User: The target is a YopX protein domain-containing protein from Fletchervirus: MKLDYRVWDDKNKKFYYNENPIDGDVELFTGYIDENGNKIYAGDILEHLTWVEEYMEDEAHEELIYEIVCFDIKDGLYSKLSDGCCGWYFEHFMDDKNNKIKEMWLSGNIHENMNLLKDEE
The starting design is a 76-residue minibinder: GPIPGETPEERQERKKREIKRLKRRLRRLQVQLRNLQENYEHAPEEKKARIQAEIKATEQKMEEIKAEILRVMAEP

The predicted pose of the binder on its target:
Amino acid sequence: MKLDYRVWDDKNKKFYYNENPIDGDVELFTGYIDENGNKIYAGDILEHLTWVEEYMEDEAHEELIYEIVCFDIKDGLYSKLSDGCCGWYFEHFMDDKNNKIKEMWLSGNIHENMNLLKDEE
Amino acid sequence: GPIPGETPEERQERKKREIKRLKRRLRRLQVQLRNLQENYEHAPEEKKARIQAEIKATEQKMEEIKAEILRVMAEP
């Protein structure tokens, strides 16, 4: 099995792939590639559309939701919402009919695109 | 509570802003709750207790926000 990972160098504002010359935190490849051919790593930000109901308005609308990809030994592959709340445990949804990560697409990563996670207001 | 010197119009705008802010928090929790419920349904048994505790905490936060919206709306 070939290990695939990246490391963010905040000093030089770049990623190293499959090497760790700065002894930085490792972000593992999840094994998933989005529809545009982008490899999805831990620390990436994914987006999807979801329906929400407006309280007391009796109406629903789609909102764009951003989630952070997390990959660790304790919880495996999962996502978190911008406030740290639990998103999805992707490893439990890996059959062809219910693969949640395939319904999302890459928008950025936590090192370069944290502004995506801040609400407009 | 009331701000000294605030006009009735300024008070209504402040209330609208606060209600809008609270409703936005509620929308975020709504997404979280749905994700947690789907996670619970598909999670291995050893993870279900933790997820259920998060569901209950999320539901409690949502009820608190709903109550706060009603309190703000009821202010004179």
Where do they meet?

Advisor: The binder's first helix lies across target strands bearing Thr50, Ile65, Leu81 and Trp88, while its second reaches the target's loop residues Tyr55 and Met56. All structures and binding effects here are computed, and confirming them would take experiments.

User: What happens when the binder gets Q32L, N39S and K47E?

Advisor: The predicted effect is neutral, so the starting design remains the incumbent, the best so far. Binder Leu32 trades target Leu81 for Cys86, binder Ser39 loses hydrogen bonds to the target's Gly87 and Tyr89 backbone, and binder Glu47 puts a like charge beside target Glu91, formerly a salt-bridge partner. The contacts don't explain why this is tolerated.

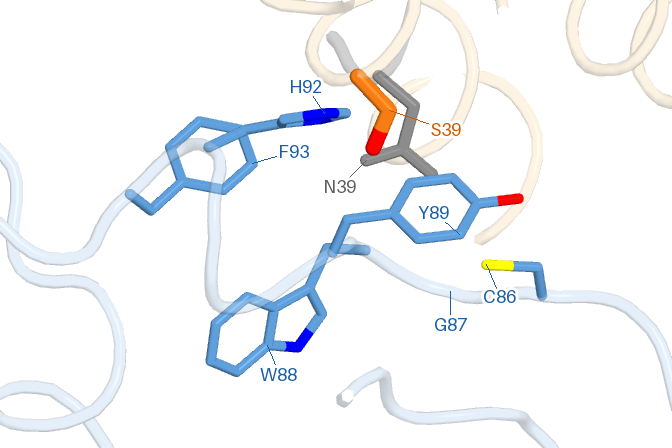
N39S near target Gly87, Trp88 and Tyr89, with the old side chain gray, the new orange and target residues blue. Each close-up shows one of several predicted models, with close polar atoms joined by dashes; a bond that most other predictions lack is treated as absent in the text.

User: And N35H, in the first helix?

Advisor: It is predicted to stabilize the complex and becomes the incumbent. Binder His35 still rests against target Gly87 and Trp88 and adds a hydrogen bond to target Glu67. Its ring probably reaches a carboxylate that asparagine cannot.

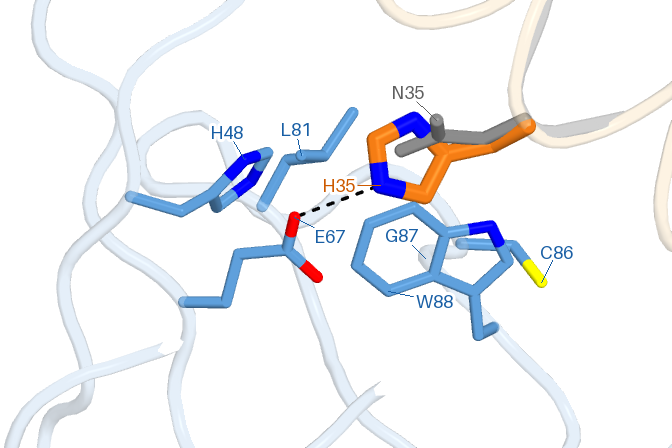
N35H with target Glu67, Gly87 and Trp88.

User: What about H35W, E38L and K47Y?

Advisor: This mutant is expected to reduce affinity and is dropped. Binder Trp35 keeps the bond to target Glu67 and touches more surface, but the other swaps remove salt bridges to target Lys100 and Glu91. The added packing may not repay those losses.

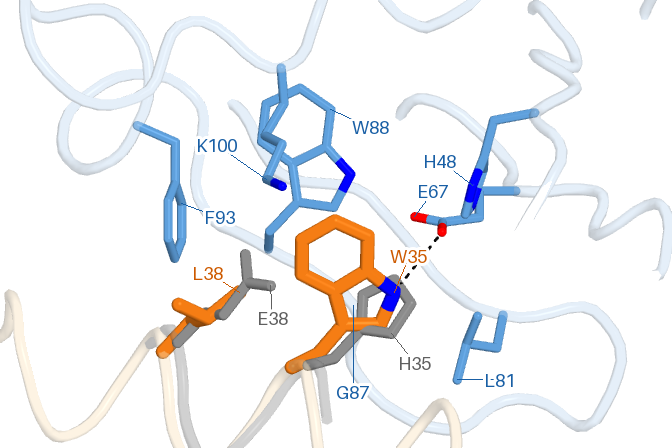
H35W and E38L with target Glu67, Trp88 and Lys100.

User: How do Q32S, A43T and E54M fare?

Advisor: They are predicted to boost binding, and all are kept. Binder Ser32 gives up target Leu81 but hydrogen-bonds to the target's Cys86 backbone. On the binder's second helix, Met54 settles against that cysteine, where glutamate had no lasting contact. The binder's loop residue 43 still only grazes target His92, so the gain plausibly centres on the cysteine, though no swap is isolated.

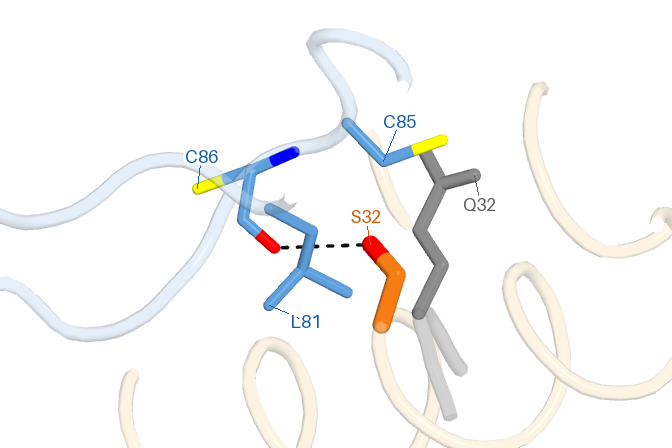
Q32S with target Leu81, Cys85 and Cys86.

User: K66F and I69W, on the second helix?

Advisor: The predicted effect is negative, and the incumbent stays. Binder Lys66 and Ile69 both lie against target Tyr55, whereas their aromatic replacements meet target Met56 and Glu57. Binder Gln30 also loses packing on target Val52 and Glu53, suggesting that the bulk disturbs the fit around this loop.

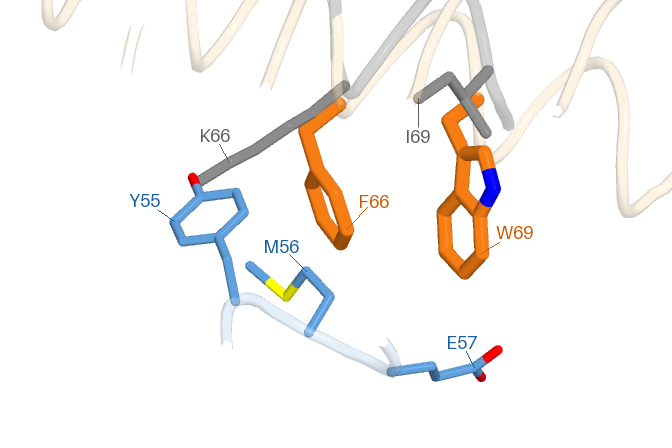
K66F and I69W with target Tyr55, Met56 and Glu57.

User: What do H35Y, N39S and T43A do?

Advisor: Together they are predicted to diminish binding and are discarded. Binder Tyr35 hydrogen-bonds to target His48 as well as Glu67, but binder Ser39 loses the backbone bonds to target Gly87 and Tyr89. Position 43 stays marginal. Since N39S was tolerated in another combination, the larger ring may share the blame.

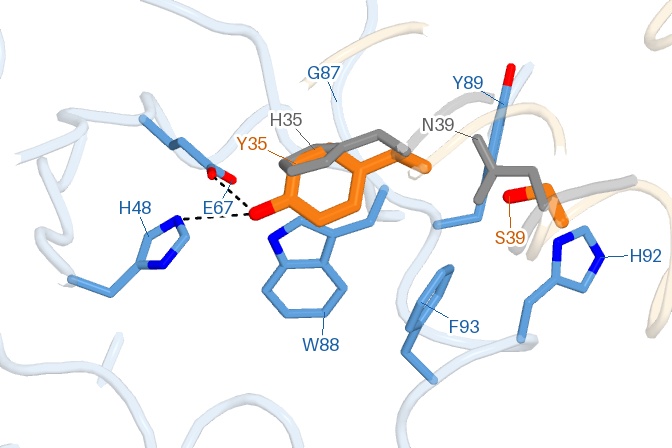
H35Y and N39S with target His48, Glu67, Gly87 and Tyr89.

User: And R27V with I69L?

Advisor: Expected affinity is about unchanged, so neither is adopted. Binder Val27 loses arginine's salt bridges to target Glu54 and Glu63 but still touches target Val52, while binder Leu69 keeps target Tyr55. A new bridge from binder Lys23 to target Asp58 may compensate.

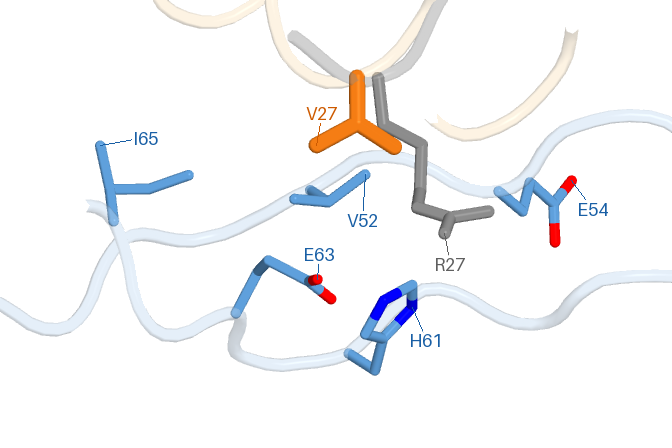
R27V with target Val52, Glu54 and Glu63.

User: What about R28I and L70D?

Advisor: The pair is expected to enhance affinity and joins the incumbent. Binder Ile28 exchanges a salt bridge with target Glu63 for packing on target Leu81 and Cys85, a nonpolar patch that should suit it. Binder Asp70 hydrogen-bonds to target Tyr55, where leucine touched target Met56. Either swap could be responsible.

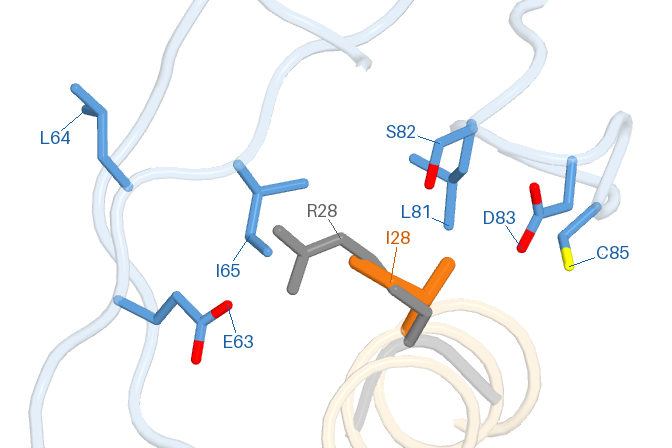
R28I with target Glu63, Leu81 and Cys85.

User: Q30D and L36W, both in the first helix?

Advisor: They are predicted to destabilize the complex greatly and are dropped. Binder Gln30 lies on target Val52 and bonds to the target's Glu53 backbone; aspartate, shorter and lacking the amide donor, holds neither. Binder Trp36 keeps target Cys86 and adds Tyr89, though its bulk could also contribute.

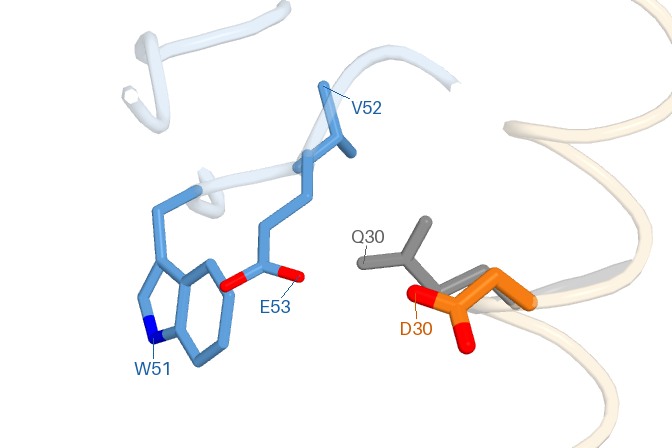
Q30D with target Trp51, Val52 and Glu53.

User: How does K20R fare?

Advisor: Predicted binding hardly moves, and lysine stays. Both side chains merely brush target Glu121 at the edge of the interface.

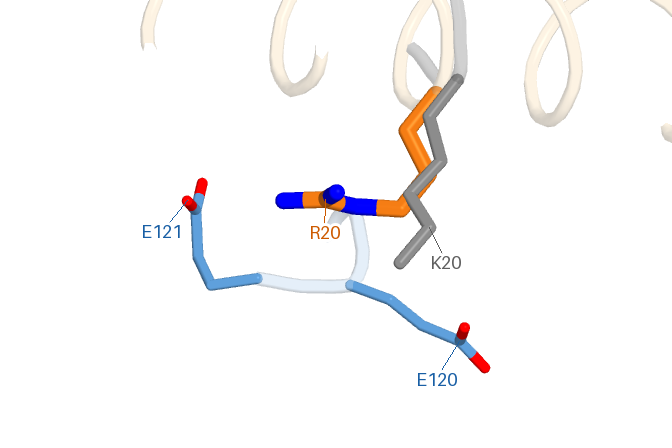
K20R with target Glu120 and Glu121.

User: And K20E, R27F and L36F?

Advisor: The predicted effect is strongly negative, so the incumbent stands. Binder Phe27 touches target Val52 and Ile65 but forfeits the bridges to target Glu54 and Glu63. Binder Phe36 shifts from target Cys86 to Cys85, and binder Glu20 has no stable partner. Valine lost the same bridges without evident cost, so aromatic bulk or added negative charge near an acidic surface may matter more.

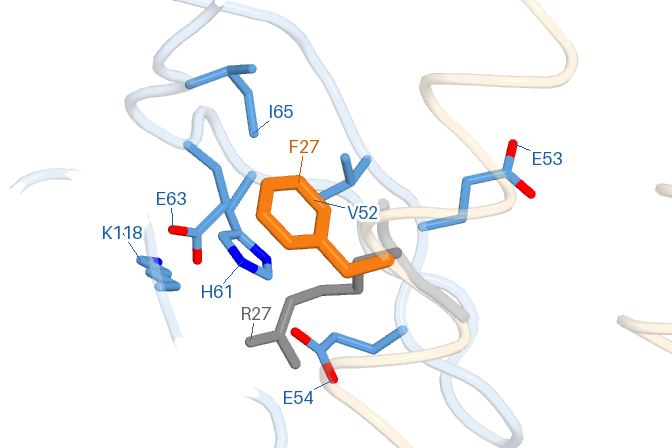
R27F with target Val52, Glu54, Glu63 and Ile65.

User: What does V31W do?

Advisor: It is predicted to diminish binding and is not kept. Binder Val31 nestles among target Thr50, Ile65 and Leu81. Tryptophan reaches target His48 and Trp88, but the binder shifts and its Arg27 loses the bridge to target Glu54. The space appears sized for a small side chain.

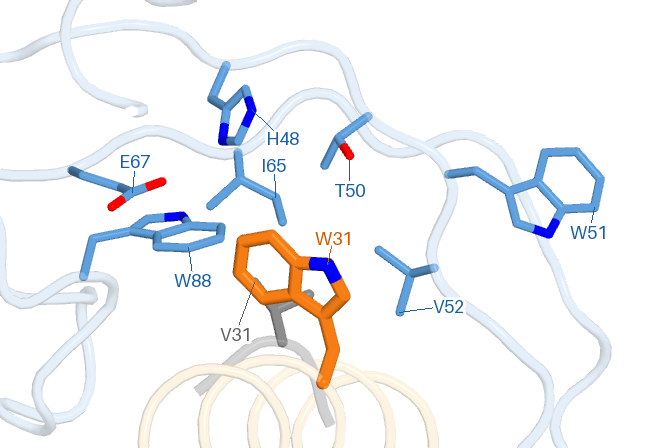
V31W with target His48, Thr50, Ile65 and Trp88.

User: And H42Y, at the end of the first helix?

Advisor: The predicted effect is negligible, so histidine remains. Either ring lies against target His92 and Phe93, which may be why losing a backbone hydrogen bond there matters little.

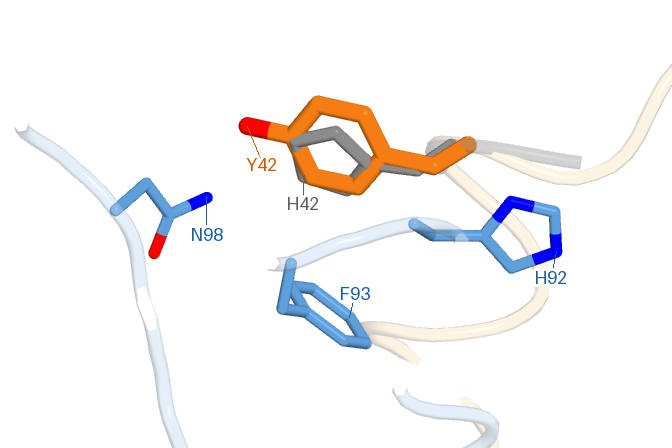
H42Y with target His92 and Phe93.

User: What about V31P with R34V?

Advisor: This mutant is expected to reduce affinity sharply and is discarded. Binder Pro31 scarcely reaches target Thr50 and Ile65, and binder Val34 loses arginine's hydrogen bonds to target Thr50 and the Trp51 backbone. Proline may also distort the helix.

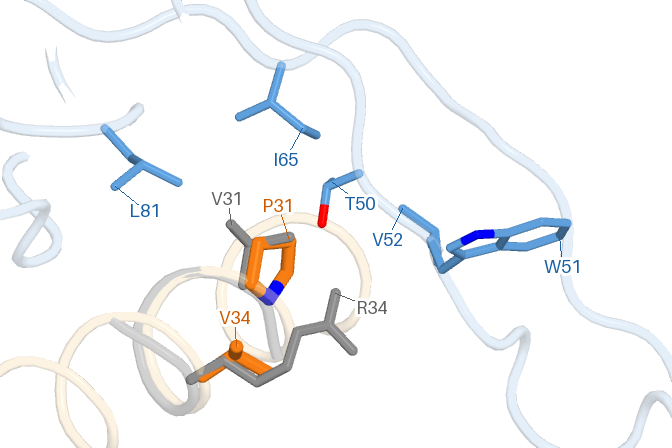
V31P and R34V with target Thr50, Trp51 and Ile65.

User: L36K and E38L?

Advisor: They are predicted to destabilize the complex severely, and neither is kept. Binder Lys36 largely loses leucine's contact with target Cys86. Binder Leu38 touches target Trp88 but cannot reproduce glutamate's hydrogen bond to it or the bridge to target Lys100. Both mutants containing E38L fare worse, which implicates it without isolating it.

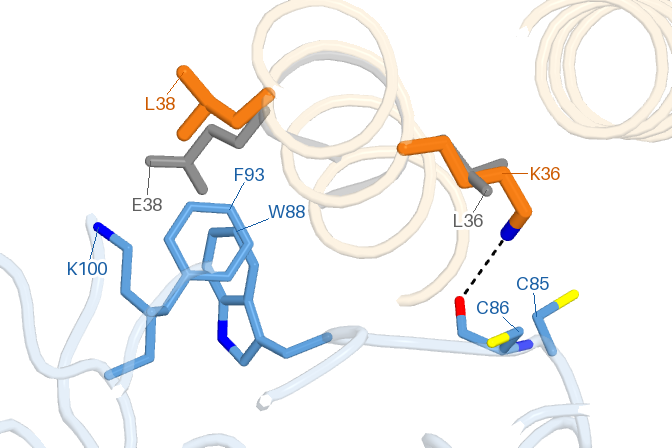
L36K and E38L with target Cys86, Trp88 and Lys100.

User: How about R24E, Q30R and D70L?

Advisor: The predicted effect is negative, leaving the incumbent in place. Binder Glu24 faces target Asp119 with a like charge instead of a salt bridge. Binder Arg30 pairs with target Glu53 but loses the bond to its backbone, and binder Leu70 lets go of target Tyr55. Any of these could contribute.

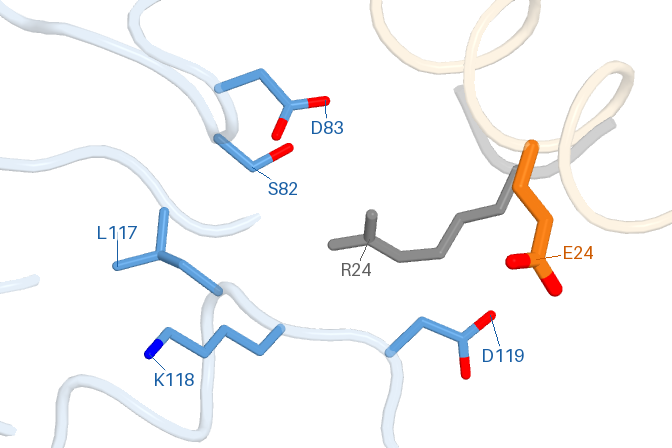
R24E with target Leu117 and Asp119.

User: And S32V?

Advisor: This swap alone is predicted to diminish binding greatly, so serine stays. Valine touches target Cys85 but has no hydroxyl to bond with the target's Cys86 backbone, and binder Ile28 loses target Leu81. The missing bond and crowding by a branched side chain are plausible causes.

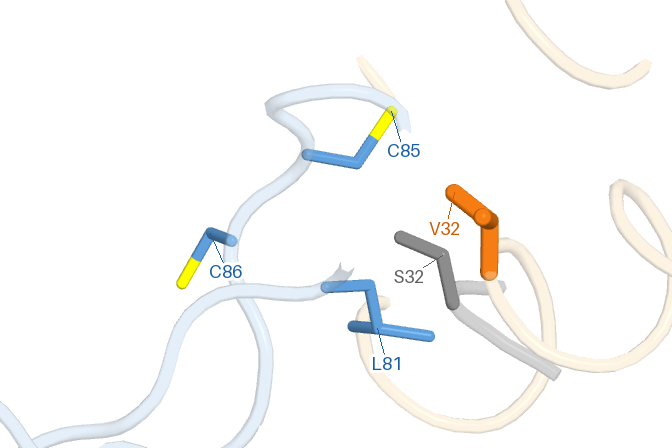
S32V with target Leu81, Cys85 and Cys86.

User: Which design is best overall?

Advisor: The one carrying R28I, Q32S, N35H, A43T, E54M and L70D. Its interface is confidently modelled, and it is predicted to bind far better than the start: GPIPGETPEERQERKKREIKRLKRRLRILQVSLRHLQENYEHTPEEKKARIQAMIKATEQKMEEIKAEIDRVMAEP

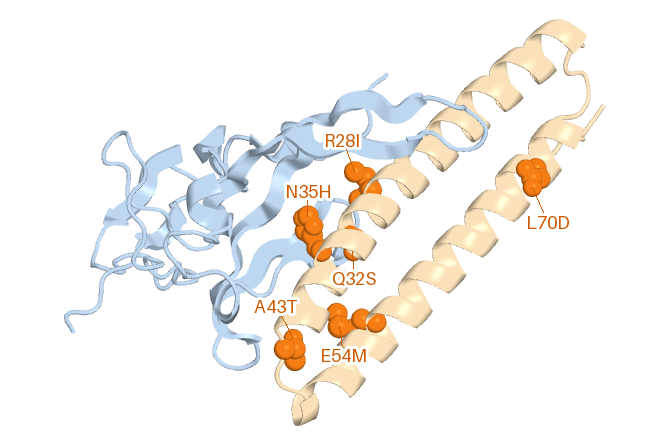
The final complex, with the target pale blue, the binder pale orange and side chains that differ from the start as orange spheres.

User: What does this target want from a binder?

Advisor: The predictions favor a first helix with compact side chains at its centre and well-placed hydrogen bonds. Single swaps give the clearest evidence: a small nonpolar binder Val31 against target Thr50 and Ile65, binder Ser32 for the target's Cys86 backbone, and binder His35 for target Glu67.

Combined swaps suggest keeping the binder's polar Gln30, Arg34 and Glu38, its Arg24 opposite target Asp119, and its nonpolar Ile28, Leu36 and Met54 over target Leu81, Cys85 and Cys86. They also favor binder Lys66, Ile69 and Asp70 around target Tyr55.

The predictions disfavor tryptophan at binder position 31 and valine at 32 and, less certainly, proline within the helix or large aromatics at 35, 36, 66 and 69. Touching more of this target does not by itself improve predicted binding.